A lone tryptophan stands out among the charged and aliphatic side chains at this site on the 3'-phosphoesterase domain of DNA ligase D from Actinomycetota. The binder is a nanobody. All structures and effects here come from computation, and none from experiment.

Target: MPRYVIQLHQARSLHYDFRLEVDGVLRSWAVPKGPSEDPAEKRLAVQVPDHSLAHGDYEGPNVEIWDRGTYASLTDGSFAAALDNGHASFTLDGERLQGDWTLHRTSDGEKPQWLLIKKRA

Starting nanobody: QVQLQESGGGLVQPGGSLRLSCAASGLTSTPRFMSWYRQAPGKERELVATTGSSGGRAQYADSVKGRFTISRDNAKNTVSLQMNSLKPEDTAVYYCNLEVRISGRYKSYWGQGTQVTVSS

Co-folded model of the target and the binder:
Amino acid sequence: MPRYVIQLHQARSLHYDFRLEVDGVLRSWAVPKGPSEDPAEKRLAVQVPDHSLAHGDYEGPNVEIWDRGTYASLTDGSFAAALDNGHASFTLDGERLQGDWTLHRTSDGEKPQWLLIKKRA
Amino acid sequence: QVQLQESGGGLVQPGGSLRLSCAASGLTSTPRFMSWYRQAPGKERELVATTGSSGGRAQYADSVKGRFTISRDNAKNTVSLQMNSLKPEDTAVYYCNLEVRISGRYKSYWGQGTQVTVSS
Repeated sequence: MPRYVIQLHQARSLHYDFRLEVDGVLRSWAVPKGPSEDPAEKRLAVQVPDHSLAHGDYEGPNVEIWDRGTYASLTDGSFAAALDNGHASFTLDGERLQGDWTLHRTSDGEKPQWLLIKKRA
Repeated sequence: QVQLQESGGGLVQPGGSLRLSCAASGLTSTPRFMSWYRQAPGKERELVATTGSSGGRAQYADSVKGRFTISRDNAKNTVSLQMNSLKPEDTAVYYCNLEVRISGRYKSYWGQGTQVTVSS
């Protein structure tokens, strides 16, 4: 089962790093306000560089694992292709988060912006 | 049965200080996270400060960093928030939150909230 992890990170600002295991790396987004379980809330997720799988286990003075678990794709075909196309749905089964979620890209560029959304049950 | 008792809220002038405290009873294990949230009228509840059990530093919202200090006492299952240099924008109901791992999932416990009002 592919894994996900959310790390609470105190850099210059407090944010959450949301990471999905895809094809041997952690595809990663910085989510300043963190995920919301309210389907009406669309949380900004700024795409950041991929990280190694081992980084998903990292904890340090300014980084704490906030949530972890596994995910399952809700897309037909390749999940990697869905992410590359800017729209991917998945089910989380973690210590904190469960249920169906969507990542949707709203802008391209150097740091693409996405929305992280809890789907209605 | 888990119960959380918050204390320490009140009315204070700008620049003043308050110390919030939250004591938990009925817990079967040490919480993984102890946190303070706040909610101002018309706004979402927001994380103010959190501290984990793993020895990492406490984490703070940008708006309170340097002014607020969270601390926890695992033996007493108590979390406190020292609030210094208070501003009118800190006015909110403050909620204690404890999260305990039970059967591979977190269970979240919330206090009833304590009002903090910063006004001249």

Numbering runs sequentially along each chain, not by an antibody scheme. Every mutation is in the binder, and each mutant is compared with the template, the best design so far.

Is G56S a gain or a loss for binding? Seemingly neither, as predicted affinity holds. This CDR2 glycine only grazes target G60, whereas serine hydrogen-bonds to target E64. Binder R32 and S54 already engage that carboxylate, so another donor may add little. Glycine stays.

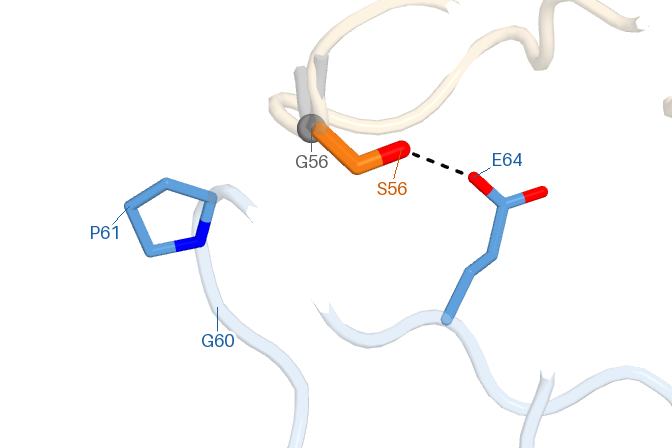
G56S beside target G60, P61 and E64, with the old side chain gray, the new one orange and target residues blue. Here and below, any dashes link polar atoms that lie close in one sampled model; the text goes by what most predictions agree on, which may be fewer bonds.

What happens to affinity when E99Y is introduced? Predicted affinity falls sharply. E99 in CDR3 forms a salt bridge with target R96, and the tyrosine mutant cannot be placed reliably on the target. Lost charge, added bulk or both could be responsible. Glutamate is kept.

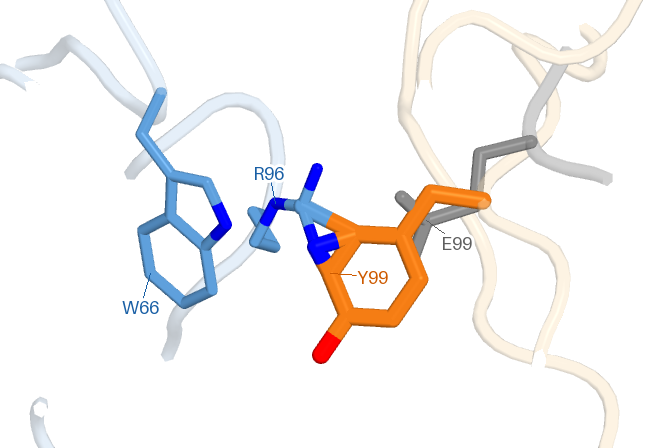
E99Y with target W66 and R96.

If we introduce R101H, does binding go down? No, it is predicted to hold steady. The CDR3 arginine's salt bridge to target E95 gives way to a hydrogen bond and packing against the same residue, apparently a fair exchange. The template is unchanged.

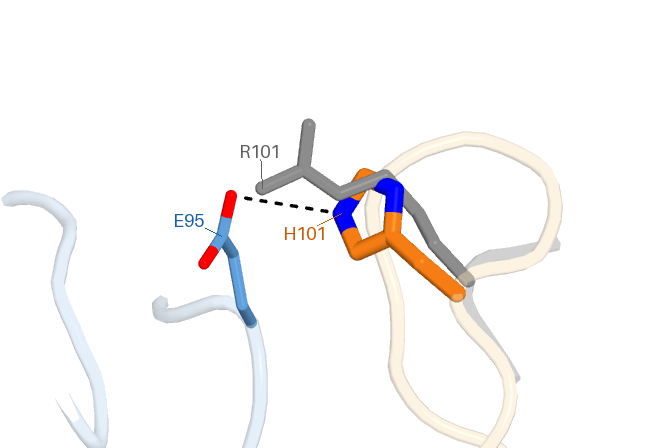
R101H with target E95.

How does the T50I mutant compare with the template? It far outperforms it in predicted affinity. The CDR2 threonine hardly reaches target L8, while isoleucine packs against it, and binder F33 gains contact with target W66. Replacing a hydroxyl with hydrocarbon probably suits the leucine's nonpolar surface. This mutant becomes the template.

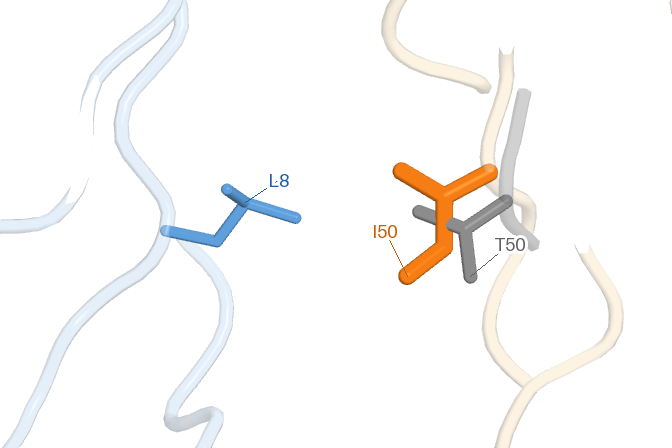
T50I with target L8.

Does Q59M reduce affinity for the target? No, computed affinity increases greatly. Q59 in CDR2 rests against target L8, Q10 and L14 and hydrogen-bonds to the Q10 backbone. Methionine gives up that bond but keeps the packing and extends it to N62, V63 and E64. Binder D62 also gains a hydrogen bond to target S13. A flexible, nonpolar chain seems to fill this leucine-lined patch better than an amide. The template now carries T50I+Q59M.

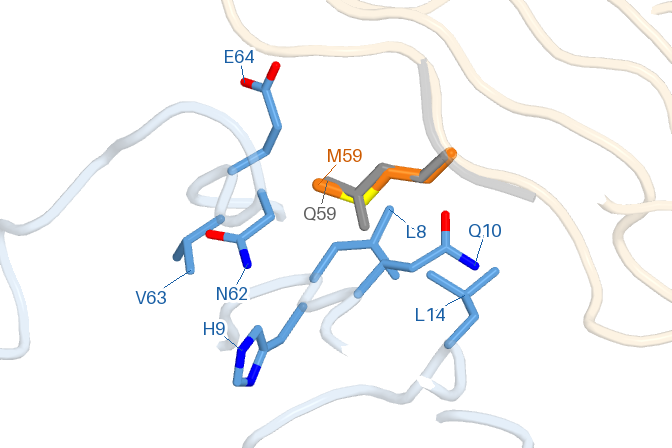
Q59M among target L8, Q10, L14, N62, V63 and E64.

Does S54I damage the interface? Yes, binding is expected to suffer. The CDR2 serine hydrogen-bonds to target E64, but isoleucine finds no stable partner. Other contacts go too, including the backbone hydrogen bond between binder R57 and target P61. A branched, hydrophobic group may sit poorly beside these acidic residues. Serine stays.

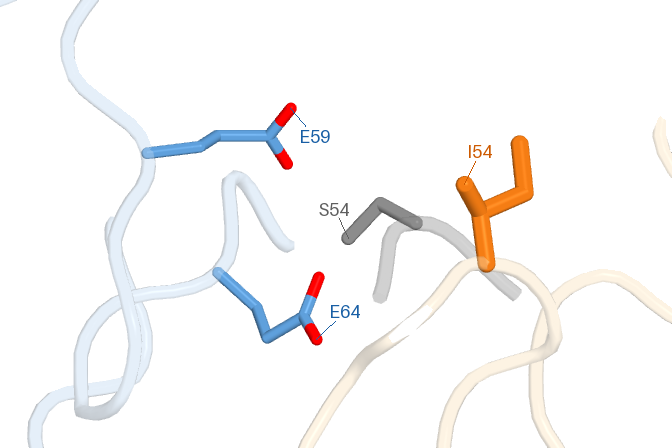
S54I near target E59 and E64.

Would you call S54G a gain or a loss? The prediction is a wash. Glycine also gives up the hydrogen bond and only brushes target E64. That bond therefore looks dispensable, and isoleucine's cost more likely comes from its bulk or greasiness. The template stands.

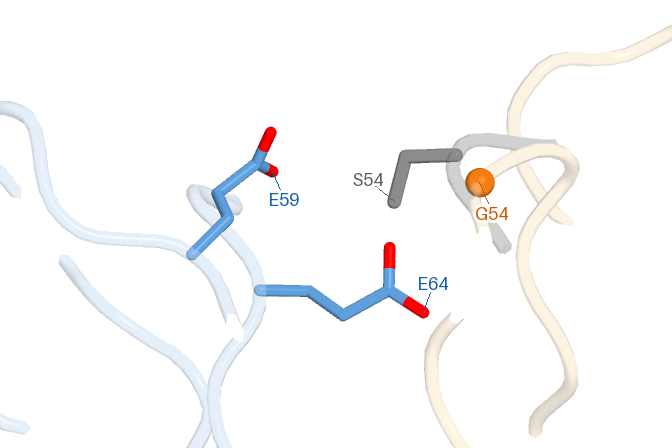
S54G near target E59 and E64.

What does R105Y do to affinity? Modelled affinity holds steady. In CDR3, R105 makes a salt bridge with target D93, hydrogen-bonds to the G94 backbone and lies against Q98. Tyrosine instead packs against target E95. That packing may compensate, or the polar contacts may be worth little in competition with water. Arginine is retained.

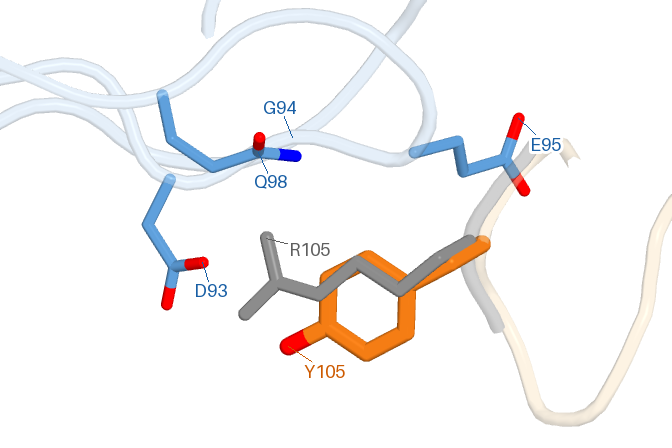
R105Y with target D93, G94, E95 and Q98.

If we make G104R, does binding drop? No, it stays level in the prediction. Like the glycine it replaces, this CDR3 arginine only skims target G94 and E95, forming no salt bridge despite the nearby acid. The mutation is not carried forward.

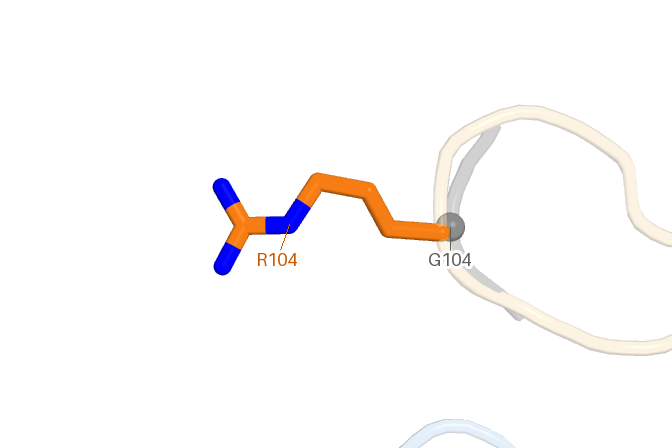
G104R, with no target residue close enough to be drawn.

How does the G104Y mutant measure up against the template? Its predicted affinity falls short. Tyrosine has the same marginal contact with target G94 and E95 as glycine, so the contacts do not explain the loss. Size alone is an unlikely cause, since arginine is tolerated. Glycine stays.

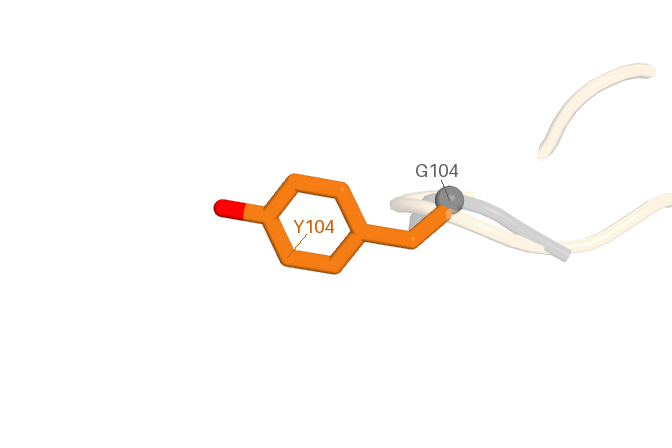
G104Y, with no target residue near enough to show.

Does F33V lower affinity? Yes, computed affinity decreases steeply. The CDR1 phenylalanine packs against target E64 and W66, while valine reaches only E64. Binder Y37 gains hydrogen bonds to target W66 and R96, and binder E44 gains one to target S36, but binder S54, R57 and D62 lose theirs. The nanobody appears to shift without the ring's support. Phenylalanine is kept.

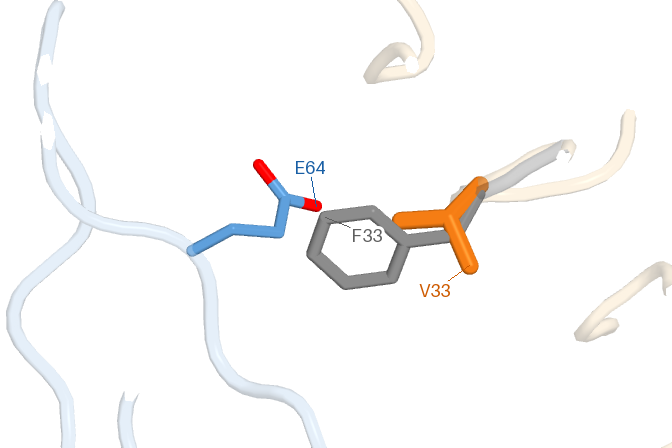
F33V with target E64, the old binder laid onto the new pose.

Does R57P harm the interface? Yes, the model indicates weaker binding. Both residues pack against target P61 from CDR2, but the arginine's backbone hydrogen bond to it disappears. Proline lacks an amide hydrogen and restricts the backbone, either of which could account for this. Binder S54 and D62 lose hydrogen bonds as well. Arginine stays.

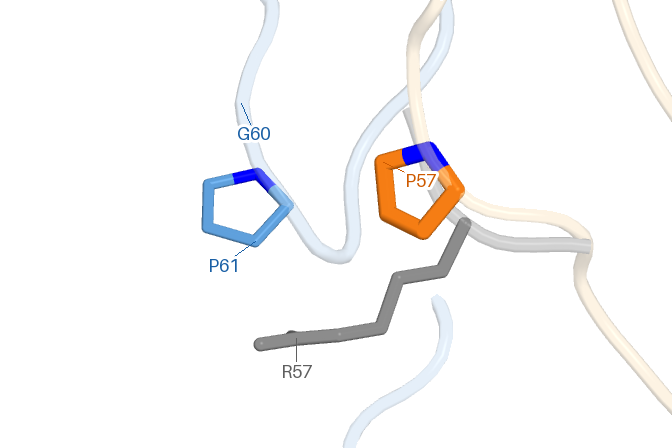
R57P beside target G60 and P61.

Is F33N, in your view, a gain or a loss? It is a large predicted loss. Asparagine loses the packing against target W66 and scarcely meets E64 and R96. Binder R32 loses its salt bridge to target E64 and approaches the like-charged R68, while binder S54 and R57 lose hydrogen bonds. With both smaller residues faring badly, a broad aromatic face seems important here. The template is unchanged.

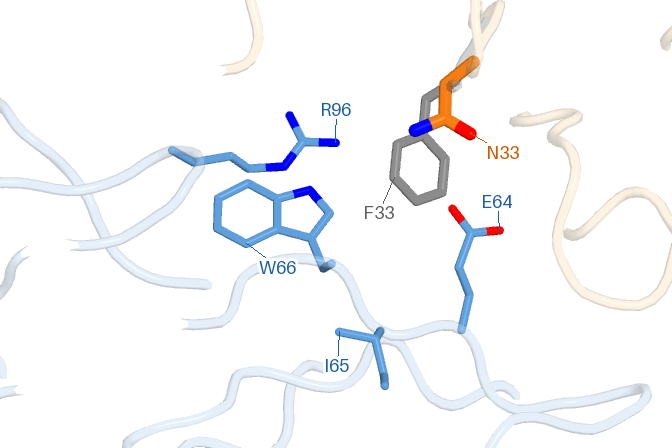
F33N with target E64, I65, W66 and R96.

What happens to affinity with G104L? It is predicted to fall. Leucine, like glycine, makes only glancing contact with target G94 and E95, leaving no clear explanation. Perhaps hydrophobic side chains are unwelcome at this spot, which would fit the results for tyrosine and arginine too. Glycine is retained.

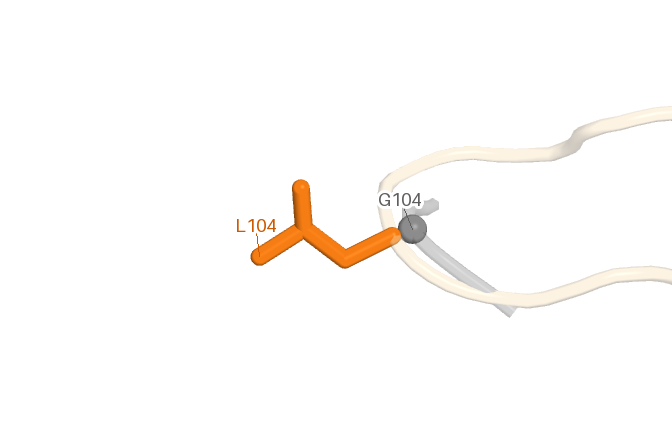
G104L, with no target residue within drawing range.

If we introduce M59I, does binding go down? Yes, predicted binding drops. Isoleucine keeps methionine's contacts with target L8, Q10, V63 and E64 but misses L14 and N62. Binder R57 gains a salt bridge to target E64 and a hydrogen bond to the G60 backbone, yet loses its bond to P61. Binder F33 also leaves target W66, and binder S54 loses its hydrogen bond. Reach and shape evidently matter alongside hydrophobicity, so methionine stays.

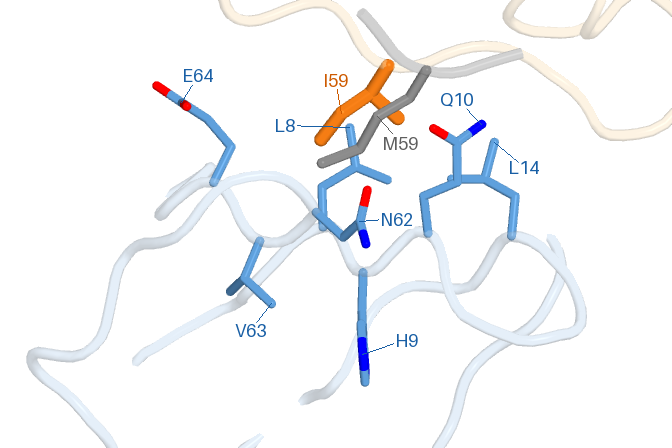
M59I among target L8, Q10, L14, N62, V63 and E64.

The best design overall is T50I+Q59M, with a confidently modelled interface and far better predicted binding than the starting nanobody.

Final nanobody: QVQLQESGGGLVQPGGSLRLSCAASGLTSTPRFMSWYRQAPGKERELVAITGSSGGRAMYADSVKGRFTISRDNAKNTVSLQMNSLKPEDTAVYYCNLEVRISGRYKSYWGQGTQVTVSS

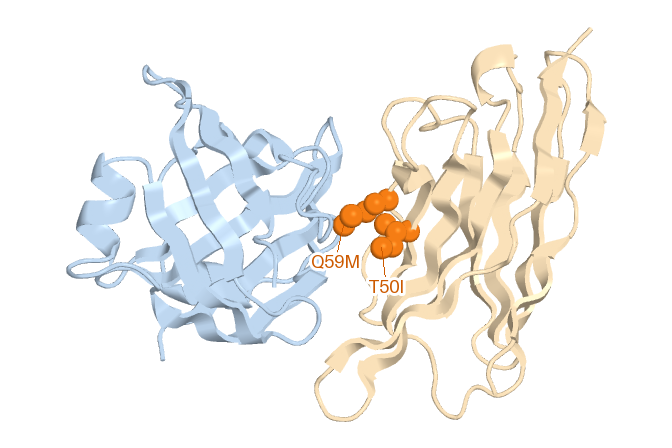
The whole final complex, with the target pale blue, the binder pale orange and the side chains of T50I+Q59M as orange spheres.

What, then, does this target want from a binder? The predictions favor nonpolar packing over target L8, L14 and V63, supplied by isoleucine at binder position 50 and a long, unbranched methionine at 59. They also favor phenylalanine at 33 against target W66, glutamate at 99 opposite target R96, and a backbone at 57 that can hydrogen-bond to target P61. Binder R32 pairs with target E59 and E64, though its contribution is untested.

Other positions look more forgiving: 54 accepts serine or glycine, and histidine at 101 or tyrosine at 105 can replace a salt-bridging arginine at little predicted cost. The computed results argue against shrinking the ring at 33, or placing tyrosine at 99, proline at 57, isoleucine at 54 or 59, or leucine or tyrosine at 104.